Biochemist: The target is a limonene-1,2-epoxide hydrolase domain-containing protein from Actinomycetota.

Target sequence: MDEQLVAENAAVVRRVCEAWAVMDRDEFHRLFDPDVDYRNIPIEGDRHLGPDAVHDILYRFAQAWDVTLRVDHLVADERSVLTERTERFVHRAGQRDSFELPVMGAFELQDGRITRWRDYFERSHLRLR

Starting minibinder: MNYKNLSSSERADLIEKTLKEDSPKLAKEKDEKVIAKILKKLAKKAAKYGISASQLIALASAFPGISQSIEQNLMIFYEDLKKKQ

The predicted pose of the binder on its target:
Amino acid sequence: MDEQLVAENAAVVRRVCEAWAVMDRDEFHRLFDPDVDYRNIPIEGDRHLGPDAVHDILYRFAQAWDVTLRVDHLVADERSVLTERTERFVHRAGQRDSFELPVMGAFELQDGRITRWRDYFERSHLRLR
Amino acid sequence: MNYKNLSSSERADLIEKTLKEDSPKLAKEKDEKVIAKILKKLAKKAAKYGISASQLIALASAFPGISQSIEQNLMIFYEDLKKKQ
């Protein structure tokens, strides 16, 4: 097991999870593979292809919600990172209740870049039917 | 069609513009049938433009005229359209 590669994979994912809101677009493109595939698994057909699409969806949520993200647990190997996260959403306009979203995330990496990202959570926490 | 040549982000911008125009109407309207008509048109446009469910949720939650219950109904109409595809 290449301990440096494992640590690098973990660092990439932790940086995205904890600092995406202050990450410039060039850094964002360096951390994601050009063909990255991001899905919210509980939402059927929800798929975001490429770094620009990933950036877009993260920042559109951030426009409506002050989103803080805590990585509670992280496990990595030479190809993958698994996270357990707590995401807290505070409505910027104050017109919706705040909520927390417990999320399990699965990331695949190649050459220090995220190639695949799957988030798993309970739909009821988004207050969807 | 003009929207077919747009990026995913640009197509979401067009839906955001529609939401901006509809939000004041939805905030004032009390007739559930009128609200449903507006939401069905919006859901149809979002589905046609290929907006993802999470994009639509994010956009809708940004507008004060779109309550949580209105957003939930919008997503019901949107998801029903996607099931037919």
């Amino acid at each position: 097991m290449d301990e440096q590669l494992v640590a690098e994979n973990a660092a990439v994912v932790r940086r995205v999870c904890e600092a995406w809101a202050v990450m410039d677009r060039d850094e964002f493109h360096r951390l994601f593979d050009p063909d990255v595939d991001y899905r919210n698994i509980p939402i059927e057909g929800d798929r975001h292809l490429g770094p620009d699409a990933v950036h877009d969806i993260l920042y559109r949520f951030a426009q409506a919600w002050d989103v803080t993200l805590r990585v509670d647990h992280l496990v990595a190997d030479e190809r993958s990172v698994l996270t357990e996260r707590t995401e807290r959403f505070v409505h910027r306009a104050g017109q919706r209740d705040s909520f927390e979203l417990p999320v399990m995330g699965a990331f695949e990496l190649q050459d220090g870049r995220i190639t695949r990202w799957r988030d798993y959570f309970e739909r009821s926490h988004l207050r969807l039917r | 069609m003009n929207y077919k040549n747009l990026s995913s982000s640009e197509r979401a911008d067009l839906i955001e513009k529609t939401l901006k125009e509809d939000s004041p109407k939805l905030a004032k309207e009390k007739d559930e049938k009128v609200i449903a008509k507006i939401l069905k048109k919006l859901a149809k446009k979002a589905a046609k433009y290929g907006i993802s469910a999470s994009q639509l949720i994010a956009l809708a939650s940004a507008f004060p005229g779109i309550s949580q219950s209105i957003e939930q109904n919008l997503m019901i109409f949107y998801e029903d359209l996607k099931k037919k595809q």

Structural biologist: All structures and binding outcomes here are computed, not measured.

Biochemist: Take A53E+A58E+A60H, in the binder's third helix. Ala58 packs against target Arg60 and Phe61; Ala53 and Ala60 only graze the target. Is this mutant predicted to bind less well than our template, the starting design?

Structural biologist: Yes, far less well, by prediction. No reliable pose emerges, perhaps because larger side chains crowd this helix face.

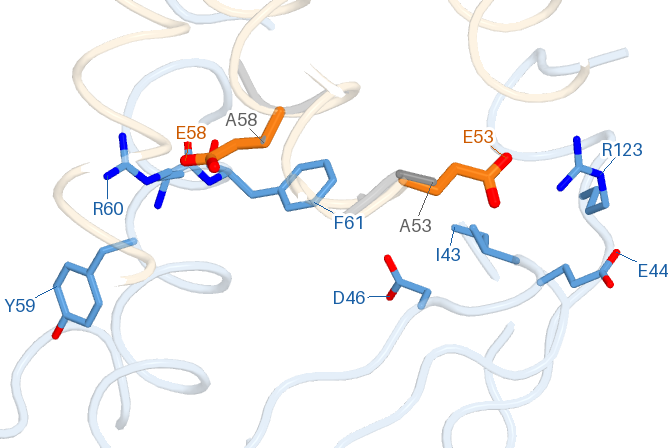
A58E and A53E overlaid on the template's pose near target Asp46, Arg60 and Phe61, with old side chains gray, new ones orange and target residues blue. The close-ups each come from a single predicted structure, whose polar contacts are dashed; only those that persist from model to model count as bonds in the text.

Biochemist: What's the verdict on D13Y+E16Y+A58N? Both first-helix acids form salt bridges with target Arg60, which Ala58 also touches.

Structural biologist: Unfavourable, with much weaker predicted binding and no settled pose. Tyrosines cannot replace those charges, though Asn58 may also contribute.

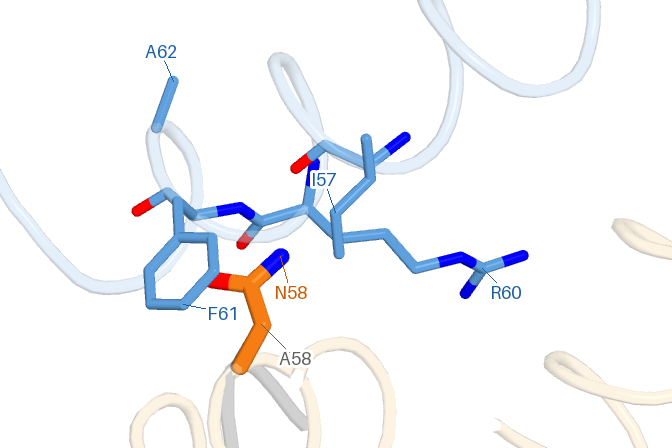
A58N overlaid on the template's pose near target Arg60 and Phe61.

Biochemist: In A58H+A62I+Q68Y, Ala58 changes alongside Ala62, which brushes target Ala64, and fourth-helix Gln68, which lies against target Arg96 and Arg127. If built, would it beat the template?

Structural biologist: Probably not; it's predicted to fall far short. Its placement is uncertain, and any of the bulkier residues could be responsible.

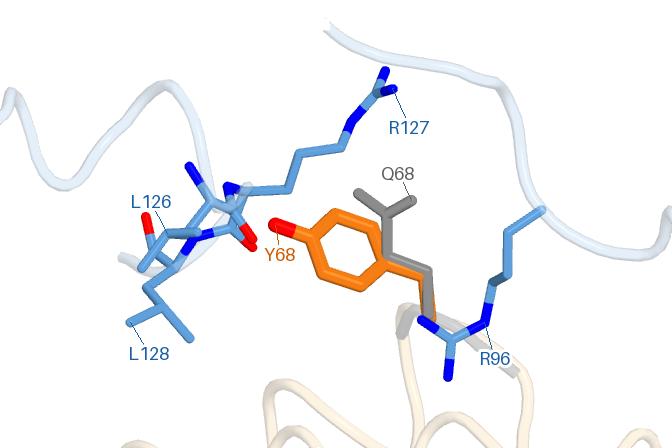
Q68Y overlaid on the template's pose near target Arg96 and Arg127.

Biochemist: Is I57V+S61M+I66Y expected to bind less well? Binder Ile57 packs on target Phe61 and Leu128, Ser61 hydrogen-bonds to target Trp65 and His91, and Ile66's backbone bonds to target Arg96.

Structural biologist: Yes, much less well in the prediction. Tyr66 keeps the backbone bond, but Val57 loses Leu128, and Met61 reaches target Phe89 and Phe99. The pose shifts, breaking binder Ser9's bonds to target Asp56 and Arg60. Methionine may fit only by displacing the binder.

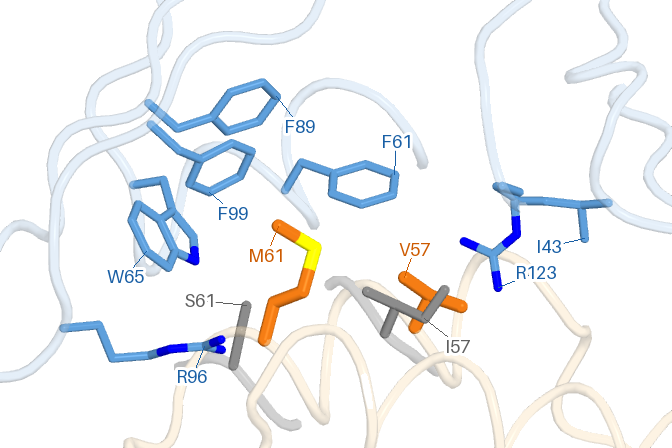
S61M and I57V near target Phe61, Trp65, Phe89 and Phe99.

Biochemist: And the verdict on Q55K+E79D? Binder Gln55 rests on target Ile57, and Glu79 pairs with target Arg123.

Structural biologist: Unfavourable: predicted binding drops sharply, with no dependable pose. Lysine may suit this arginine-rich site poorly, or aspartate may lack the reach.

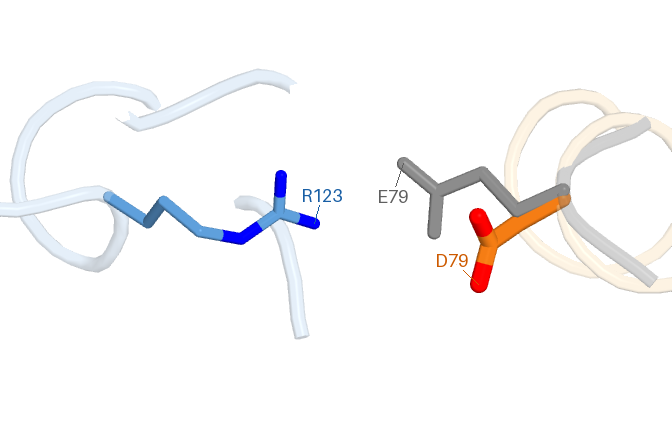
E79D overlaid on the template's pose beside target Arg123.

Biochemist: E16A+S52V replaces Glu16, salt-bridged to target Arg60, and loop residue Ser52, hydrogen-bonded to target Asp46. Would it beat the template?

Structural biologist: Most likely, yes; predicted binding improves, so it becomes the template. Ala16 makes no lasting contact, while Val52 packs on Asp46. Binder Gln68, Glu71 and Glu79 gain contacts with target Arg127 or Leu128, so the fourth helix may sit better. Neither substitution can be credited separately.

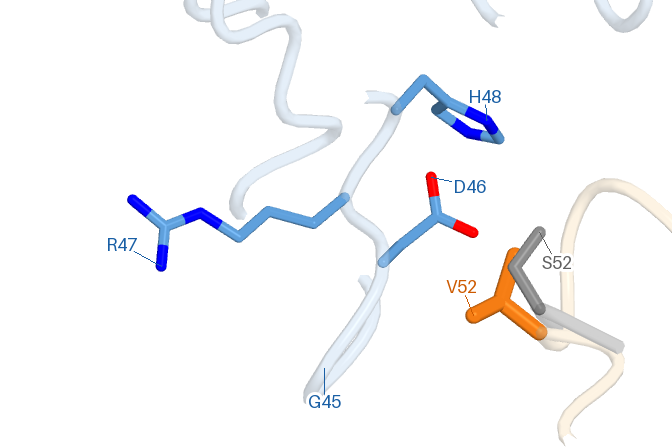
S52V near target Asp46 and His48.

Biochemist: Is P64M+E71Q+D80N predicted to bind less well than this new template? Binder Pro64 skims target Gln95; Glu71 and Asp80 pair with target Arg96 and Arg129, respectively.

Structural biologist: Yes, it's predicted to be far weaker, without a credible pose. Amides cannot form those salt bridges, and losing proline may loosen the loop.

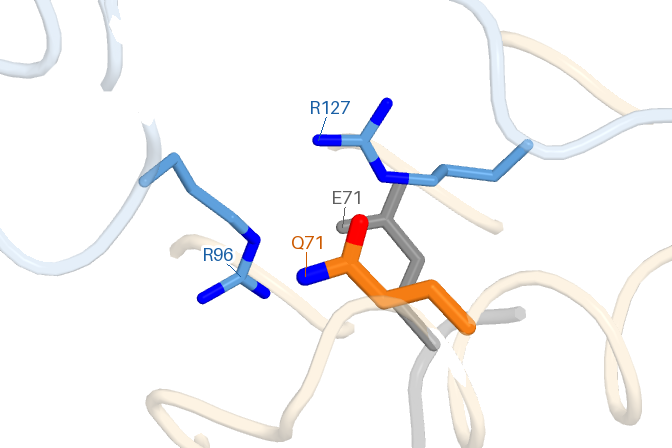
E71Q overlaid on the template's pose near target Arg96 and Arg127.

Biochemist: What about L59F+E71L+E79P? Binder Leu59 leans on target Arg60, Glu71 pairs with target Arg96, and Glu79 contacts target Arg123, Leu128 and Arg129.

Structural biologist: Unfavourable, with a large predicted loss and an unresolved pose. More acids disappear, and proline may distort the fourth helix.

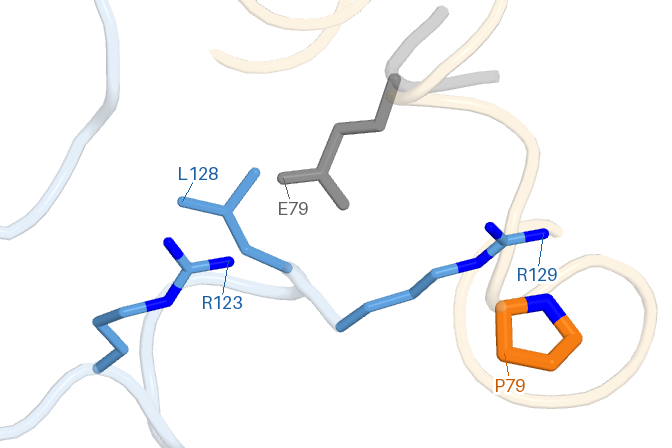
E79P overlaid on the template's pose near target Arg123, Leu128 and Arg129.

Biochemist: Would Q68Y+K83E beat the template? Binder Gln68 packs on target Arg96 and hydrogen-bonds to Arg127; Lys83 sits near the like charge of target Arg129.

Structural biologist: Probably not; it's expected to trail badly. Tyr68 packs against all these arginines and bonds to Arg127's backbone, while Glu83 finds no steady partner. Binder Ser9, Glu71 and Met75 lose packing, so the ring may unsettle the fit.

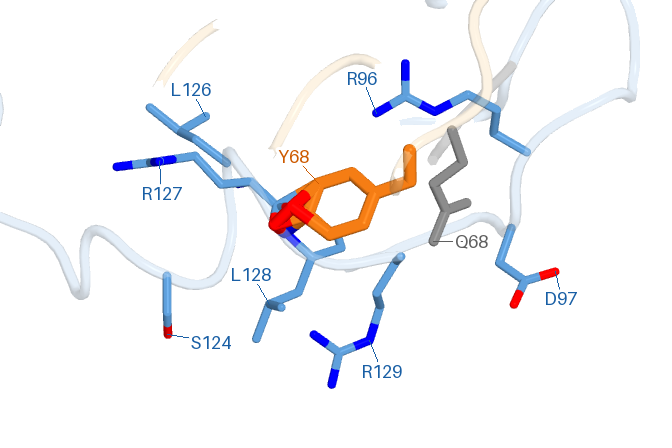
Q68Y among target Arg96, Arg127 and Arg129.

Biochemist: Would S61A+Q72E+L81A be expected to bind less well? Binder Ser61 hydrogen-bonds to target Trp65 and His91, Gln72 packs on target Arg127, and Leu81 has no regular contact.

Structural biologist: No, it's predicted to bind better, and becomes the template. Ala61 loses the bond to Trp65 but still packs there and keeps its backbone bond to His91. Ala81 stays clear. Glu72 adds a salt bridge to Arg127, a plausible but unisolated cause, although binder Glu79 loses its bridge to target Arg123.

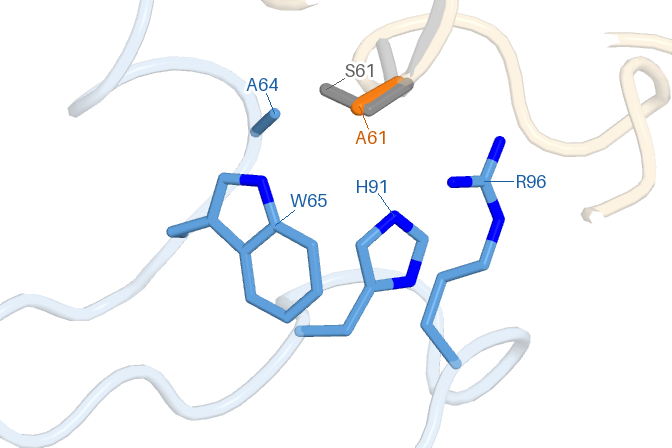
S61A near target Trp65 and His91.

Biochemist: Your verdict on Q68T+E71W? Binder Gln68 lies against target Arg96 and Arg127, and Glu71 pairs with Arg96.

Structural biologist: Unfavourable; modelled binding is much weaker. Thr68 bonds to target Leu128's backbone, and Trp71 packs on target Leu126 and Leu128. That apparently cannot offset losing the salt bridge, binder Ser9's side-chain bonds and binder Ile57's contact with target Phe61.

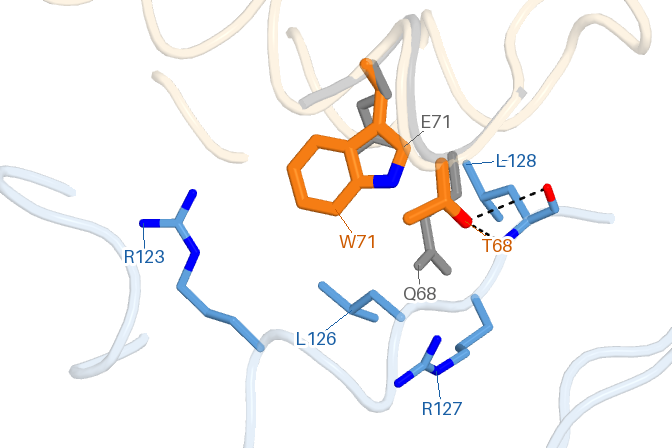
Q68T and E71W near target Leu126 and Leu128, with the template laid onto the new pose.

Biochemist: If built, would E71T+E79F beat the template? Binder Glu71 bridges to target Arg96, while Glu79 now only grazes target Leu128.

Structural biologist: Probably not; it falls short in the prediction. Thr71 hydrogen-bonds to Arg96, and Phe79 hardly engages the target. Despite new contacts elsewhere, a neutral bond seems a poor replacement for the charge pair.

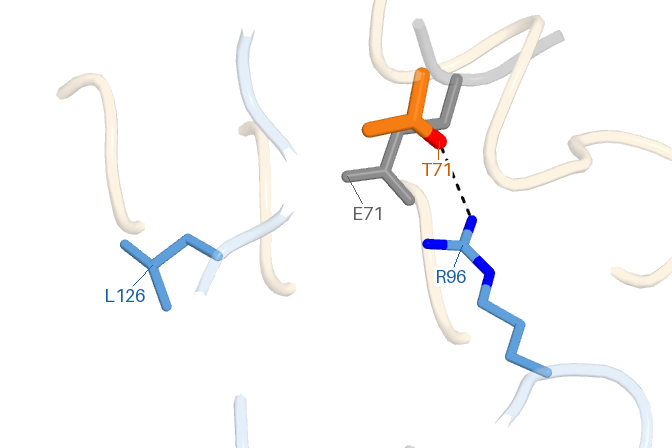
E71T near target Arg96 and Leu126.

Biochemist: Is P64N+Q68D predicted to bind less well? Binder Pro64 brushes target Gln95, and Gln68 packs on target Arg96 and Arg127.

Structural biologist: Yes, far less well as modelled, with no clear pose. Even beside arginines, aspartate may be too short to pack, or the loop may need its proline.

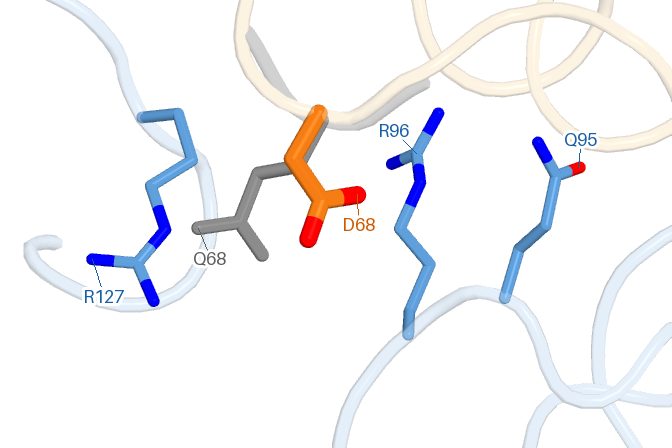
Q68D overlaid on the template's pose near target Arg96 and Arg127.

Biochemist: And the verdict on A53R+A58L? Binder Ala53 skims target Ile43; Ala58 nestles against target Arg60 and Phe61.

Structural biologist: Unfavourable, with far weaker predicted binding and no trustworthy pose. Even a nonpolar replacement at 58 may be too big, though Arg53 also adds bulk and positive charge.

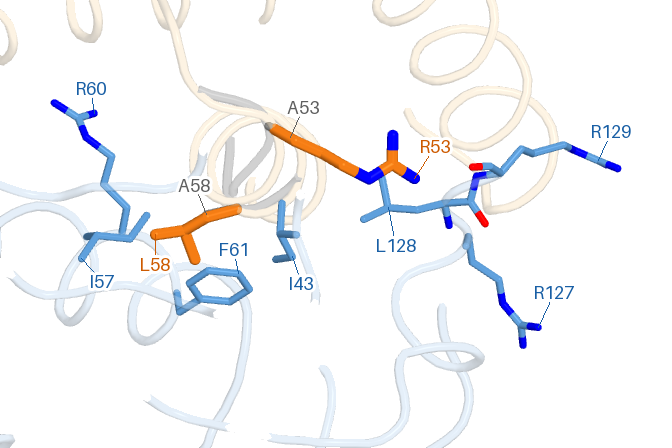
A58L and A53R overlaid on the template's pose near target Ile43, Arg60 and Phe61.

Biochemist: Would I57A+A61G+S67P beat the template? Binder Ile57 packs on target Phe61 and Leu128, Ala61 rests on target Trp65, and loop residue Ser67 grazes target Arg96.

Structural biologist: Probably not; it's computed to fall well behind. Ala57 loses Phe61, Gly61 loses Trp65, and Pro67 adds no contact. Binder Glu72 also stops packing on target Arg127. The trimming likely leaves the aromatic rings poorly covered.

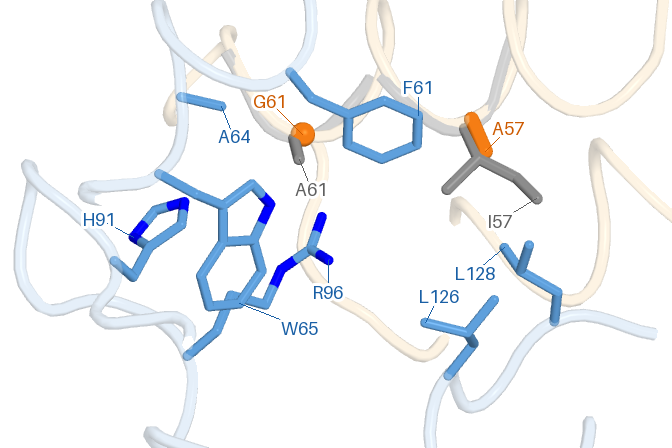
A61G and I57A near target Phe61, Trp65 and Leu128.

Biochemist: Is D13W+L59R expected to bind less well? Binder Asp13 pairs with target Arg60, and Leu59 packs against it.

Structural biologist: Yes, a steep fall is predicted, with no stable placement. Swapping a nearby negative charge for a positive one probably repels Arg60.

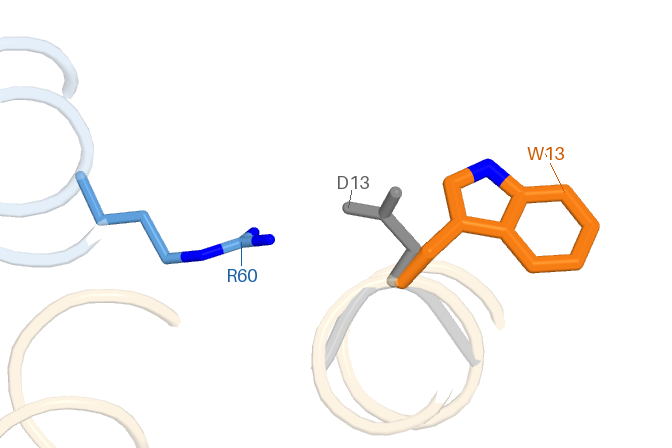
D13W overlaid on the template's pose beside target Arg60.

Biochemist: What's the verdict on A12Q+A58V+A62W? Binder Ala12 and Ala62 lightly touch target Arg60 and Ala64, respectively, and Ala58 packs on target Arg60 and Phe61.

Structural biologist: Unfavourable, with much weaker computed binding and no convincing pose. Crowding is again a plausible cause.

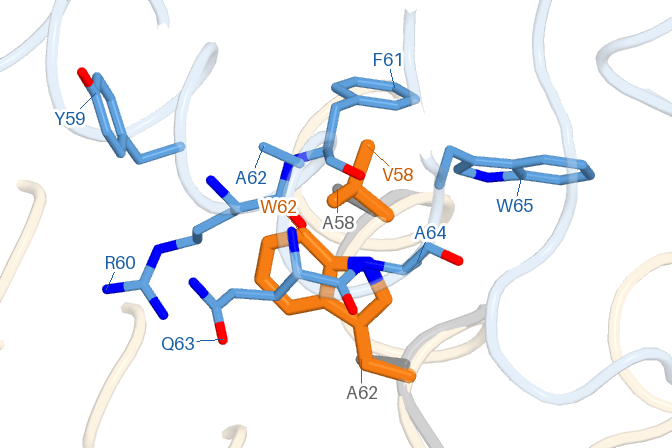
A62W and A58V overlaid on the template's pose near target Arg60, Phe61 and Ala64.

Biochemist: Which design comes out best?

Structural biologist: The one carrying E16A+S52V+S61A+Q72E+L81A. It has a confidently modelled interface and is predicted to bind better than the start.

Its sequence is: MNYKNLSSSERADLIAKTLKEDSPKLAKEKDEKVIAKILKKLAKKAAKYGIVASQLIALAAAFPGISQSIEENLMIFYEDAKKKQ

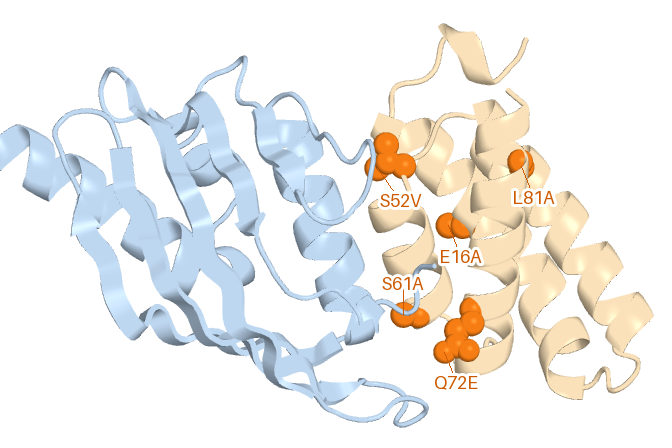
The final complex, with the target pale blue, the binder pale orange and side chains that differ from the start as orange spheres.

Biochemist: So what does this target want from a binder?

Structural biologist: The predictions favour close nonpolar packing flanked by acids. Binder Ile57 covers target Phe61 and Leu128, while small Ala58 and Ala61 fit against target Phe61 and Trp65. Binder Asp13, Glu71 and Glu72 pair with target Arg60, Arg96 and Arg127, respectively. Around them, keep the binder's hydrogen-bonding Ser9 and Ser54, and the packing of Val52, Leu59 and Gln68.

Avoid enlarging binder positions 58 and 61, trimming Ile57, replacing Gln68, removing the acids at 13 and 71, or adding positive charge near the target's arginines. Every mutant combines substitutions, so these single-position preferences remain inferences.